Client: How does a binder grip a site where a few strands, carrying a mix of polar and hydrophobic side chains, are bordered by loops crowded with acidic residues? The target is a DUF6894 domain-containing protein from Methylobacterium, and the binder is a nanobody.

Target sequence: MPRYFFDVHDGGPDVDDTGTELAGPDEAYAKAKSLLPNIAREDIPKGGDQSTFTVLVRDEDDYPVYSATLTYSGVRLQR

Starting nanobody: EVQLVESGGGLVQPGGSLRLSCAASGFTFSKYIMYWVRQAPGKGLEWVATIYNDPSVTYYVDSVKGRFTISRDNAKKSLYLQMNSLRAEDTAVYYCARRKGRRGRRRRRGGDFFYRGQGTLVTVSS

In silico complex, binder last:
Amino acid sequence: MPRYFFDVHDGGPDVDDTGTELAGPDEAYAKAKSLLPNIAREDIPKGGDQSTFTVLVRDEDDYPVYSATLTYSGVRLQR
Amino acid sequence: EVQLVESGGGLVQPGGSLRLSCAASGFTFSKYIMYWVRQAPGKGLEWVATIYNDPSVTYYVDSVKGRFTISRDNAKKSLYLQMNSLRAEDTAVYYCARRKGRRGRRRRRGGDFFYRGQGTLVTVSS
């Protein structure tokens, strides 16, 4: 089975050296989408009012094949 | 043997610009993800930017987004950092970096999982 690598960009590089065997690219895209909410749940409470989280998928040749980004924006409102 | 040689640093006023260069040898440059990292006086290493072997794929630390541009020329085996709108907090030694190994390598505490050059000093001061 092809192996895909899931790099996380959330204020610093977190390069996936292990990878995951998946049936094909559609499964890799789906895994990237599922990872984003987990990263956000862990990291948004630790950050400020602005955060951007990206999962980048690489194939076995280290070529990027998919990128998924989630952006958090909070605004402090006067009352 | 992997060699990385940074150049282009210097003294510049706030709001100024510099372009850093890195000459690479001893590996197939076009196959590797490349990085710029920096170390401010009295601080640890900070990641600045990443460029993938597809040069259109780039990432930056938030503090430099919109001001810095990482690029590469695979034919010349060179990595670049265009730094615009420089601020005093950008003062640091800048290093061109490549990861050591791909599989089975663990990040060491104390941070020696990258090849780096000697660095090039950027000082932003009025």

Consultant: Charged groups give up water reluctantly, so a binder must supply partners for those it buries while also fitting the nonpolar surface. Every structure and binding effect we discuss is computed, with none measured. Numbering runs sequentially along each chain and follows no antibody scheme. Each candidate is compared with the parent sequence, meaning the best design so far.

Client: What does Y59H do in the nanobody's CDR2?

Consultant: The starting design has no reliable placement on the target, so Y59 has no contacts to describe. The candidate ranks lower and is set aside. Its placement is also uncertain, which leaves the drop unexplained.

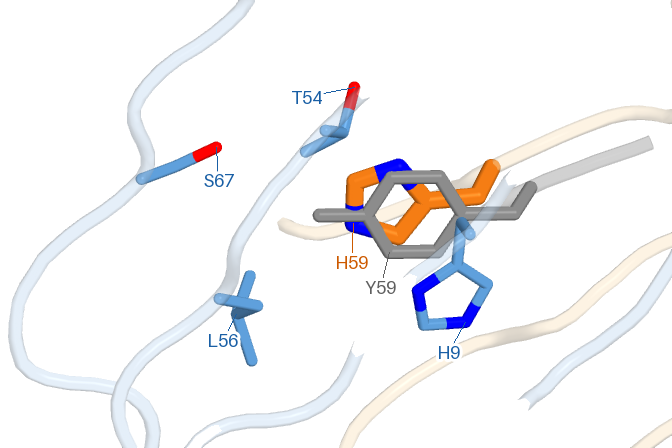
Y59H near target H9, T54, L56 and S67, with the old side chain gray, the new one orange and target residues blue. Dashes in these pictures mark polar contacts in a single prediction; the text follows the consensus of the predictions, so the two can differ.

Client: And R99K, in CDR3?

Consultant: The partners of R99 are likewise unknown at this stage. Predicted binding is essentially unchanged, and the parent sequence stays. Lysine preserves the positive charge, and the complex remains poorly defined.

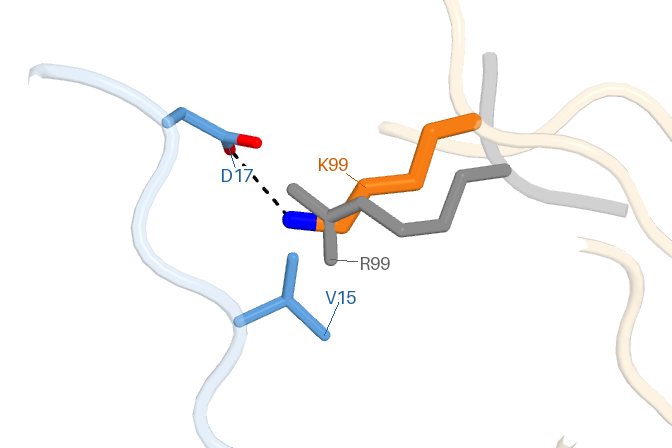
R99K beside target V15 and D17.

Client: What about removing a hydroxyl from CDR2 with Y52F?

Consultant: Y52 has no dependable contacts in the starting design. The substitution is predicted to diminish binding, so tyrosine stays. The hydroxyl may be useful, but neither design docks clearly enough to show how.

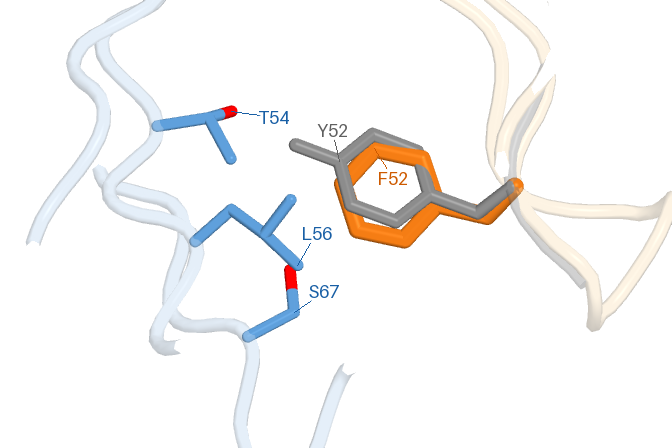
Y52F with target T54, L56 and S67, the old binder overlaid on the new pose.

Client: D54K reverses a charge in the same loop. How does it fare?

Consultant: D54 cannot be assigned any partners either. This candidate ranks higher and becomes the parent sequence. The nanobody now takes a defined position, with K54 lying against target Y63 and P64. Plausibly, lysine's long hydrocarbon stem suits those rings, while removing a negative charge eases the approach to the target's acidic E60, D61 and D62.

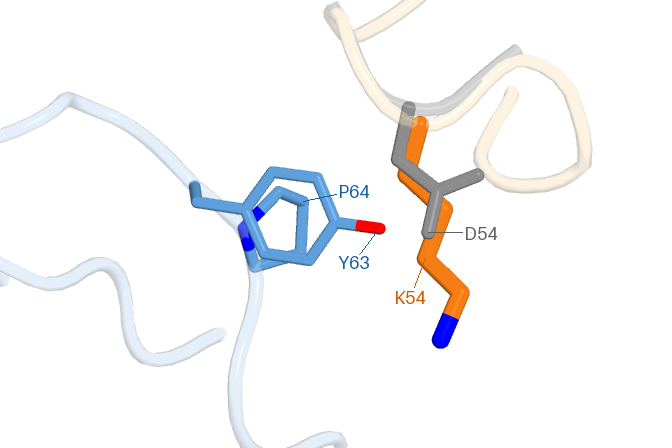
D54K beside target Y63 and P64.

Client: With K54 in place, what happens with I33D in CDR1?

Consultant: I33 rests against target R58. The substitution is predicted to diminish binding sharply and is dropped. Although aspartate could in principle pair with arginine, the nanobody loses its defined placement. Nonpolar contact may matter more here than an opposite charge.

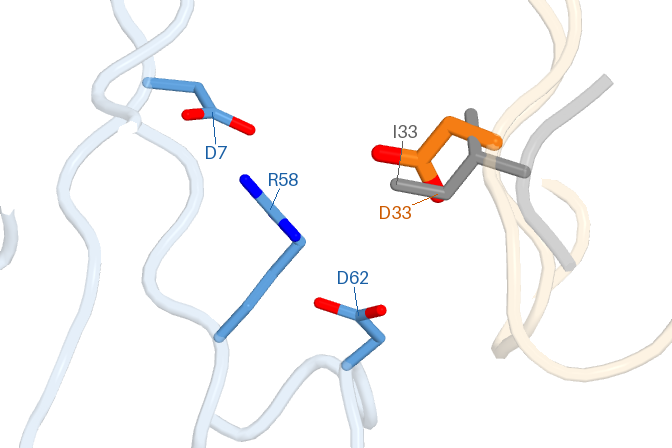
I33D among target D7, R58 and D62.

Client: And a positive charge there, I33R?

Consultant: It replaces the same contact with target R58, and it also ranks far lower, with no trustworthy docking. Since both charges fare badly, I infer that this spot prefers an uncharged, hydrophobic side chain. I33 stays.

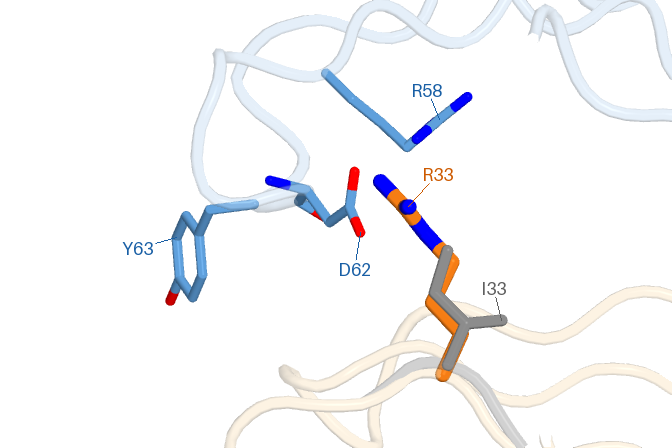
I33R overlaid on the earlier design's pose, with target R58, D62 and Y63.

Client: What does K54G do?

Consultant: It removes the side chain that meets target Y63 and P64. The candidate ranks far below the parent sequence, and its position becomes uncertain. Glycine lacks the original negative charge too, so removing aspartate is probably only part of lysine's benefit. Its packing or positive charge seems to count, though glycine may also loosen the loop.

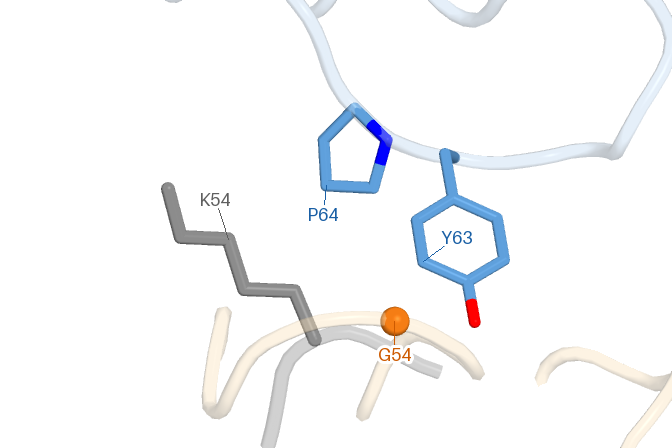
K54G next to target Y63 and P64.

Client: How about an aromatic ring in CDR3, R99F?

Consultant: In the parent sequence, R99 touches target V15 and forms a salt bridge with D17. The candidate ranks about level and is not adopted. F99 finds no consistent partner on the target, which suggests that arginine's contacts bring little net benefit. Salt bridges often barely repay the cost of shedding water.

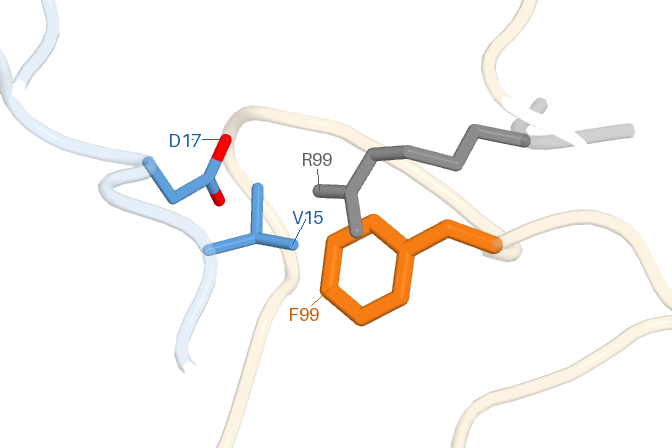
R99F near target V15 and D17.

Client: And R102K, further along that loop?

Consultant: R102 lies against target F5 and pairs with D62, while sitting near the similarly charged R58. Predicted binding hardly moves, so arginine is retained. K102 only grazes target D17, but binder G104 gains a backbone-to-backbone hydrogen bond with that residue. This bond and relief from repulsion may offset the lost contacts.

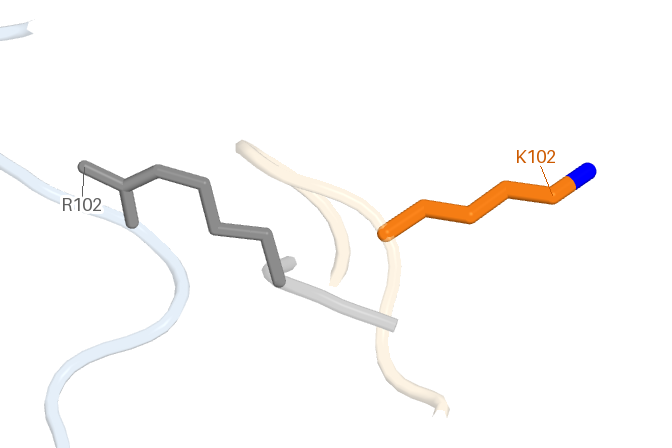
R102K, the old binder overlaid on the new pose, with no target residue close enough to draw.

Client: What comes of R105L?

Consultant: R105, also in CDR3, just brushes target T18. Leucine is predicted to diminish binding and is not kept. It makes glancing contact with target D17, while binder R102 leaves F5 and R58. The loop appears to rearrange, though losing a positive charge near acidic residues could also explain the cost.

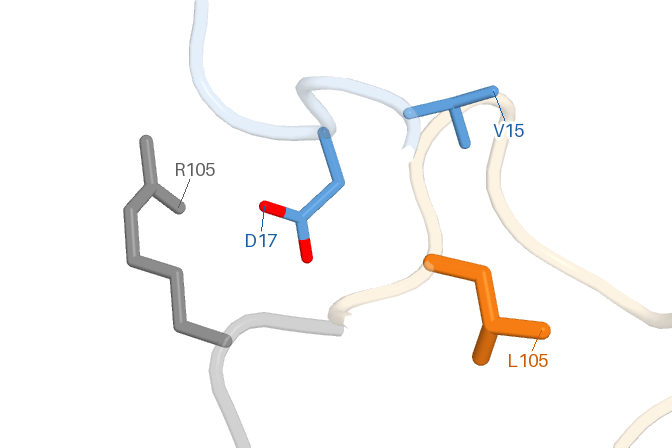
R105L with target V15 and D17, the old binder overlaid on the new pose.

Client: Back in CDR2, what about Y59N?

Consultant: Y59 sits against H9 and T54 on the target's strands. The candidate ranks far lower and has no settled binding position. Asparagine is probably too small and polar to replace the broad surface of the ring, so tyrosine remains.

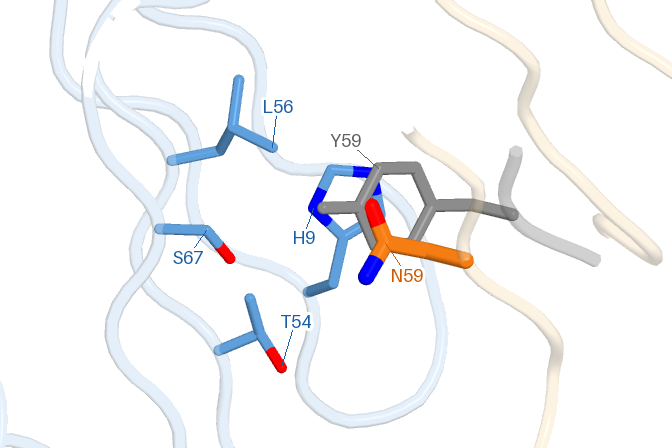
Y59N facing target H9, T54, L56 and S67.

Client: How does R105S compare with the parent sequence?

Consultant: Again the arginine being replaced has only a light touch on target T18. Serine ranks lower and, like leucine, merely skims D17. With both a hydrophobic and a small polar replacement disfavored, the lost charge is a reasonable suspect, although direct contacts explain little.

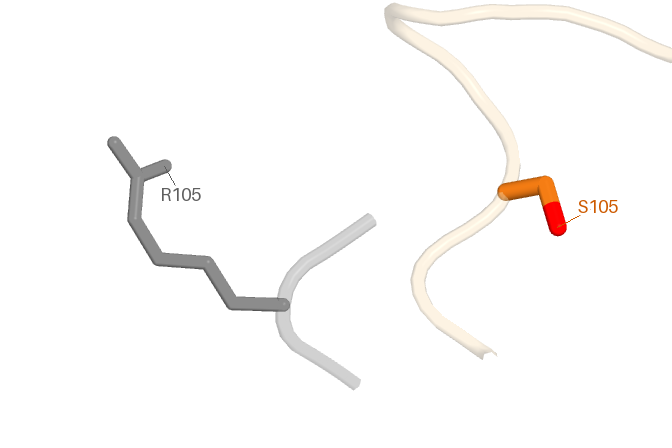
R105S, the old binder overlaid on the new pose, with no target residue within drawing range.

Client: What does R99W do?

Consultant: It replaces the arginine that contacts target V15 and pairs with D17. The substitution is predicted to boost binding and joins D54K in the parent sequence. W99 gives up the salt bridge but keeps V15 and reaches target D62. Since phenylalanine makes no lasting contact and brings no gain, tryptophan's greater reach probably matters more than aromatic character alone.

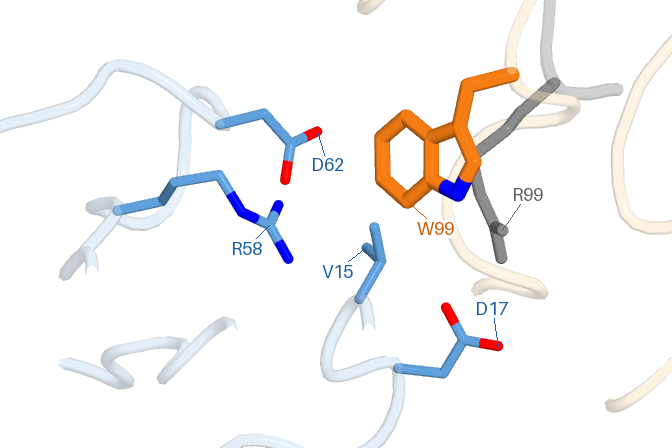
R99W among target V15, D17, R58 and D62.

Client: How does Y59H behave in this background?

Consultant: Y59 still leans on target H9 and T54. Histidine ranks lower here too and is not kept. It preserves both contacts, and binder framework residue W47 gains one with H9, but binder Y52 loses its hydrogen bond to H9. The smaller ring may therefore unsettle its neighbors' fit.

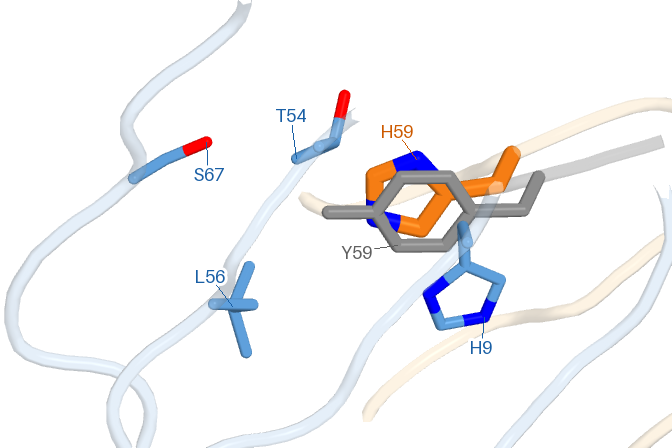
Y59H alongside target H9, T54, L56 and S67.

Client: And R106G, in CDR3?

Consultant: R106 has no persistent contact with the target. This candidate ranks far higher and becomes the parent sequence. The G106 backbone hydrogen-bonds to the backbone of target D17 and also to T18. Its neighbors engage as well: R107 bonds to the backbone of target F6, while R108 makes a backbone-to-backbone bond with V15 and settles against D17. Glycine's small size and conformational freedom likely let CDR3 lie close along this target loop.

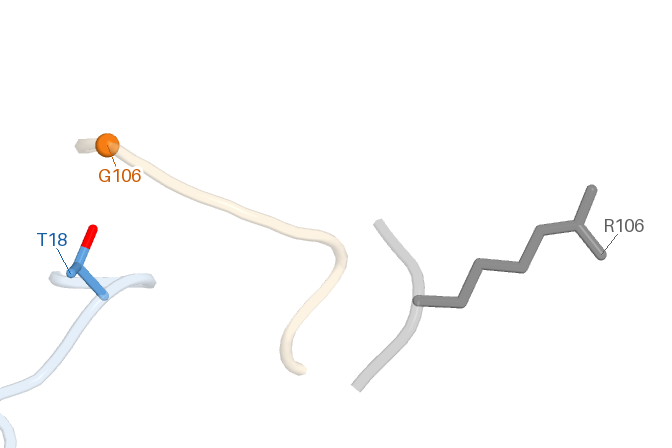
R106G with target T18, the old binder overlaid on the new pose.

Client: What happens with R102Y?

Consultant: R102 now touches target F5, hydrogen-bonds to the E60 backbone and pairs with D62, still close to R58. Tyrosine is predicted to diminish binding greatly, so arginine stays. Y102 scarcely reaches target D17. Binder R103 takes over the place by F5, R58 and D62, while binder F113 loses contact with target P13. That suggests a costly shift of the loop. Lysine's tolerance in an earlier parent hints that positive charge matters here.

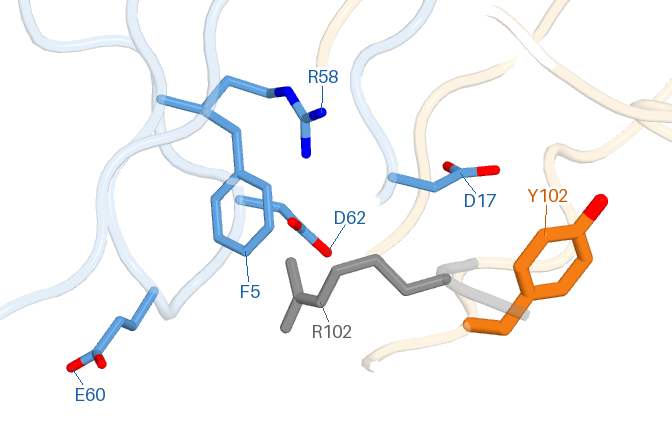
R102Y with target F5, D17, R58, E60 and D62.

Client: What about a larger ring in CDR2, Y52W?

Consultant: Y52 hydrogen-bonds to target D7 and H9 and nestles among H9, L56, R58 and P64. The candidate ranks far lower and no longer docks reliably. Tryptophan lacks the hydroxyl and is probably too bulky for this space. Together with Y52F, this suggests that both the size and the hydroxyl of tyrosine are useful.

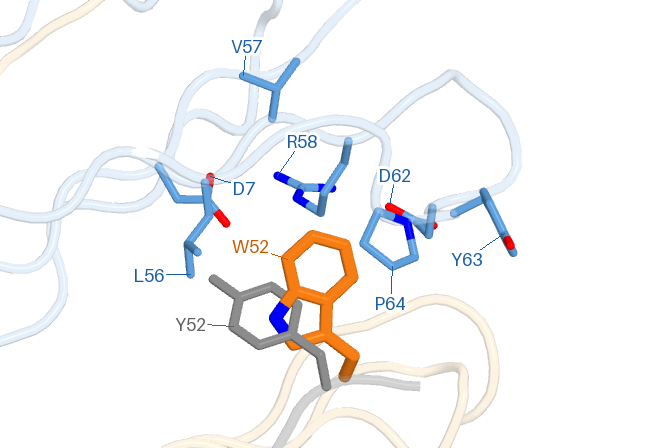
Y52W amid target D7, L56, R58, Y63 and P64.

Client: Which design comes out best overall?

Consultant: D54K+R99W+R106G, which ranks far higher than the start and has a confidently predicted interface.

Final nanobody: EVQLVESGGGLVQPGGSLRLSCAASGFTFSKYIMYWVRQAPGKGLEWVATIYNKPSVTYYVDSVKGRFTISRDNAKKSLYLQMNSLRAEDTAVYYCARWKGRRGRGRRRGGDFFYRGQGTLVTVSS

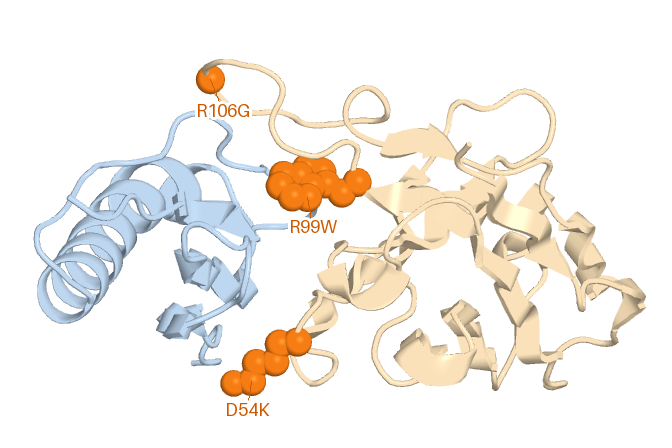
The final complex, target pale blue and binder pale orange, with the side chains changed by D54K+R99W+R106G as orange spheres.

Client: So what does this target want from a binder?

Consultant: The predictions favor tyrosines at binder positions 52 and 59, covering the target's strands around H9 and L56, and lysine at 54 against Y63 and P64. They also favor hydrophobic isoleucine at 33 and a large ring at 99 spanning target V15 and D62.

Along the acidic loops, they favor glycine at 106 for backbone pairing, with positive side chains around it. In the final model, binder R102 forms a salt bridge with target D62, R107 and R109 with D14, and R108 with D17. Binder Y35, W47 and F113 gather around target P13, although no substitution tests them.

The predictions argue against charge at 33, aspartate or glycine at 54, phenylalanine or tryptophan at 52, smaller side chains at 59, and removing the positive charge at 102 or 105. Even on this acidic site, arginine is not favored everywhere: positions 99 and 106 rank higher with residues that appear to fit more closely.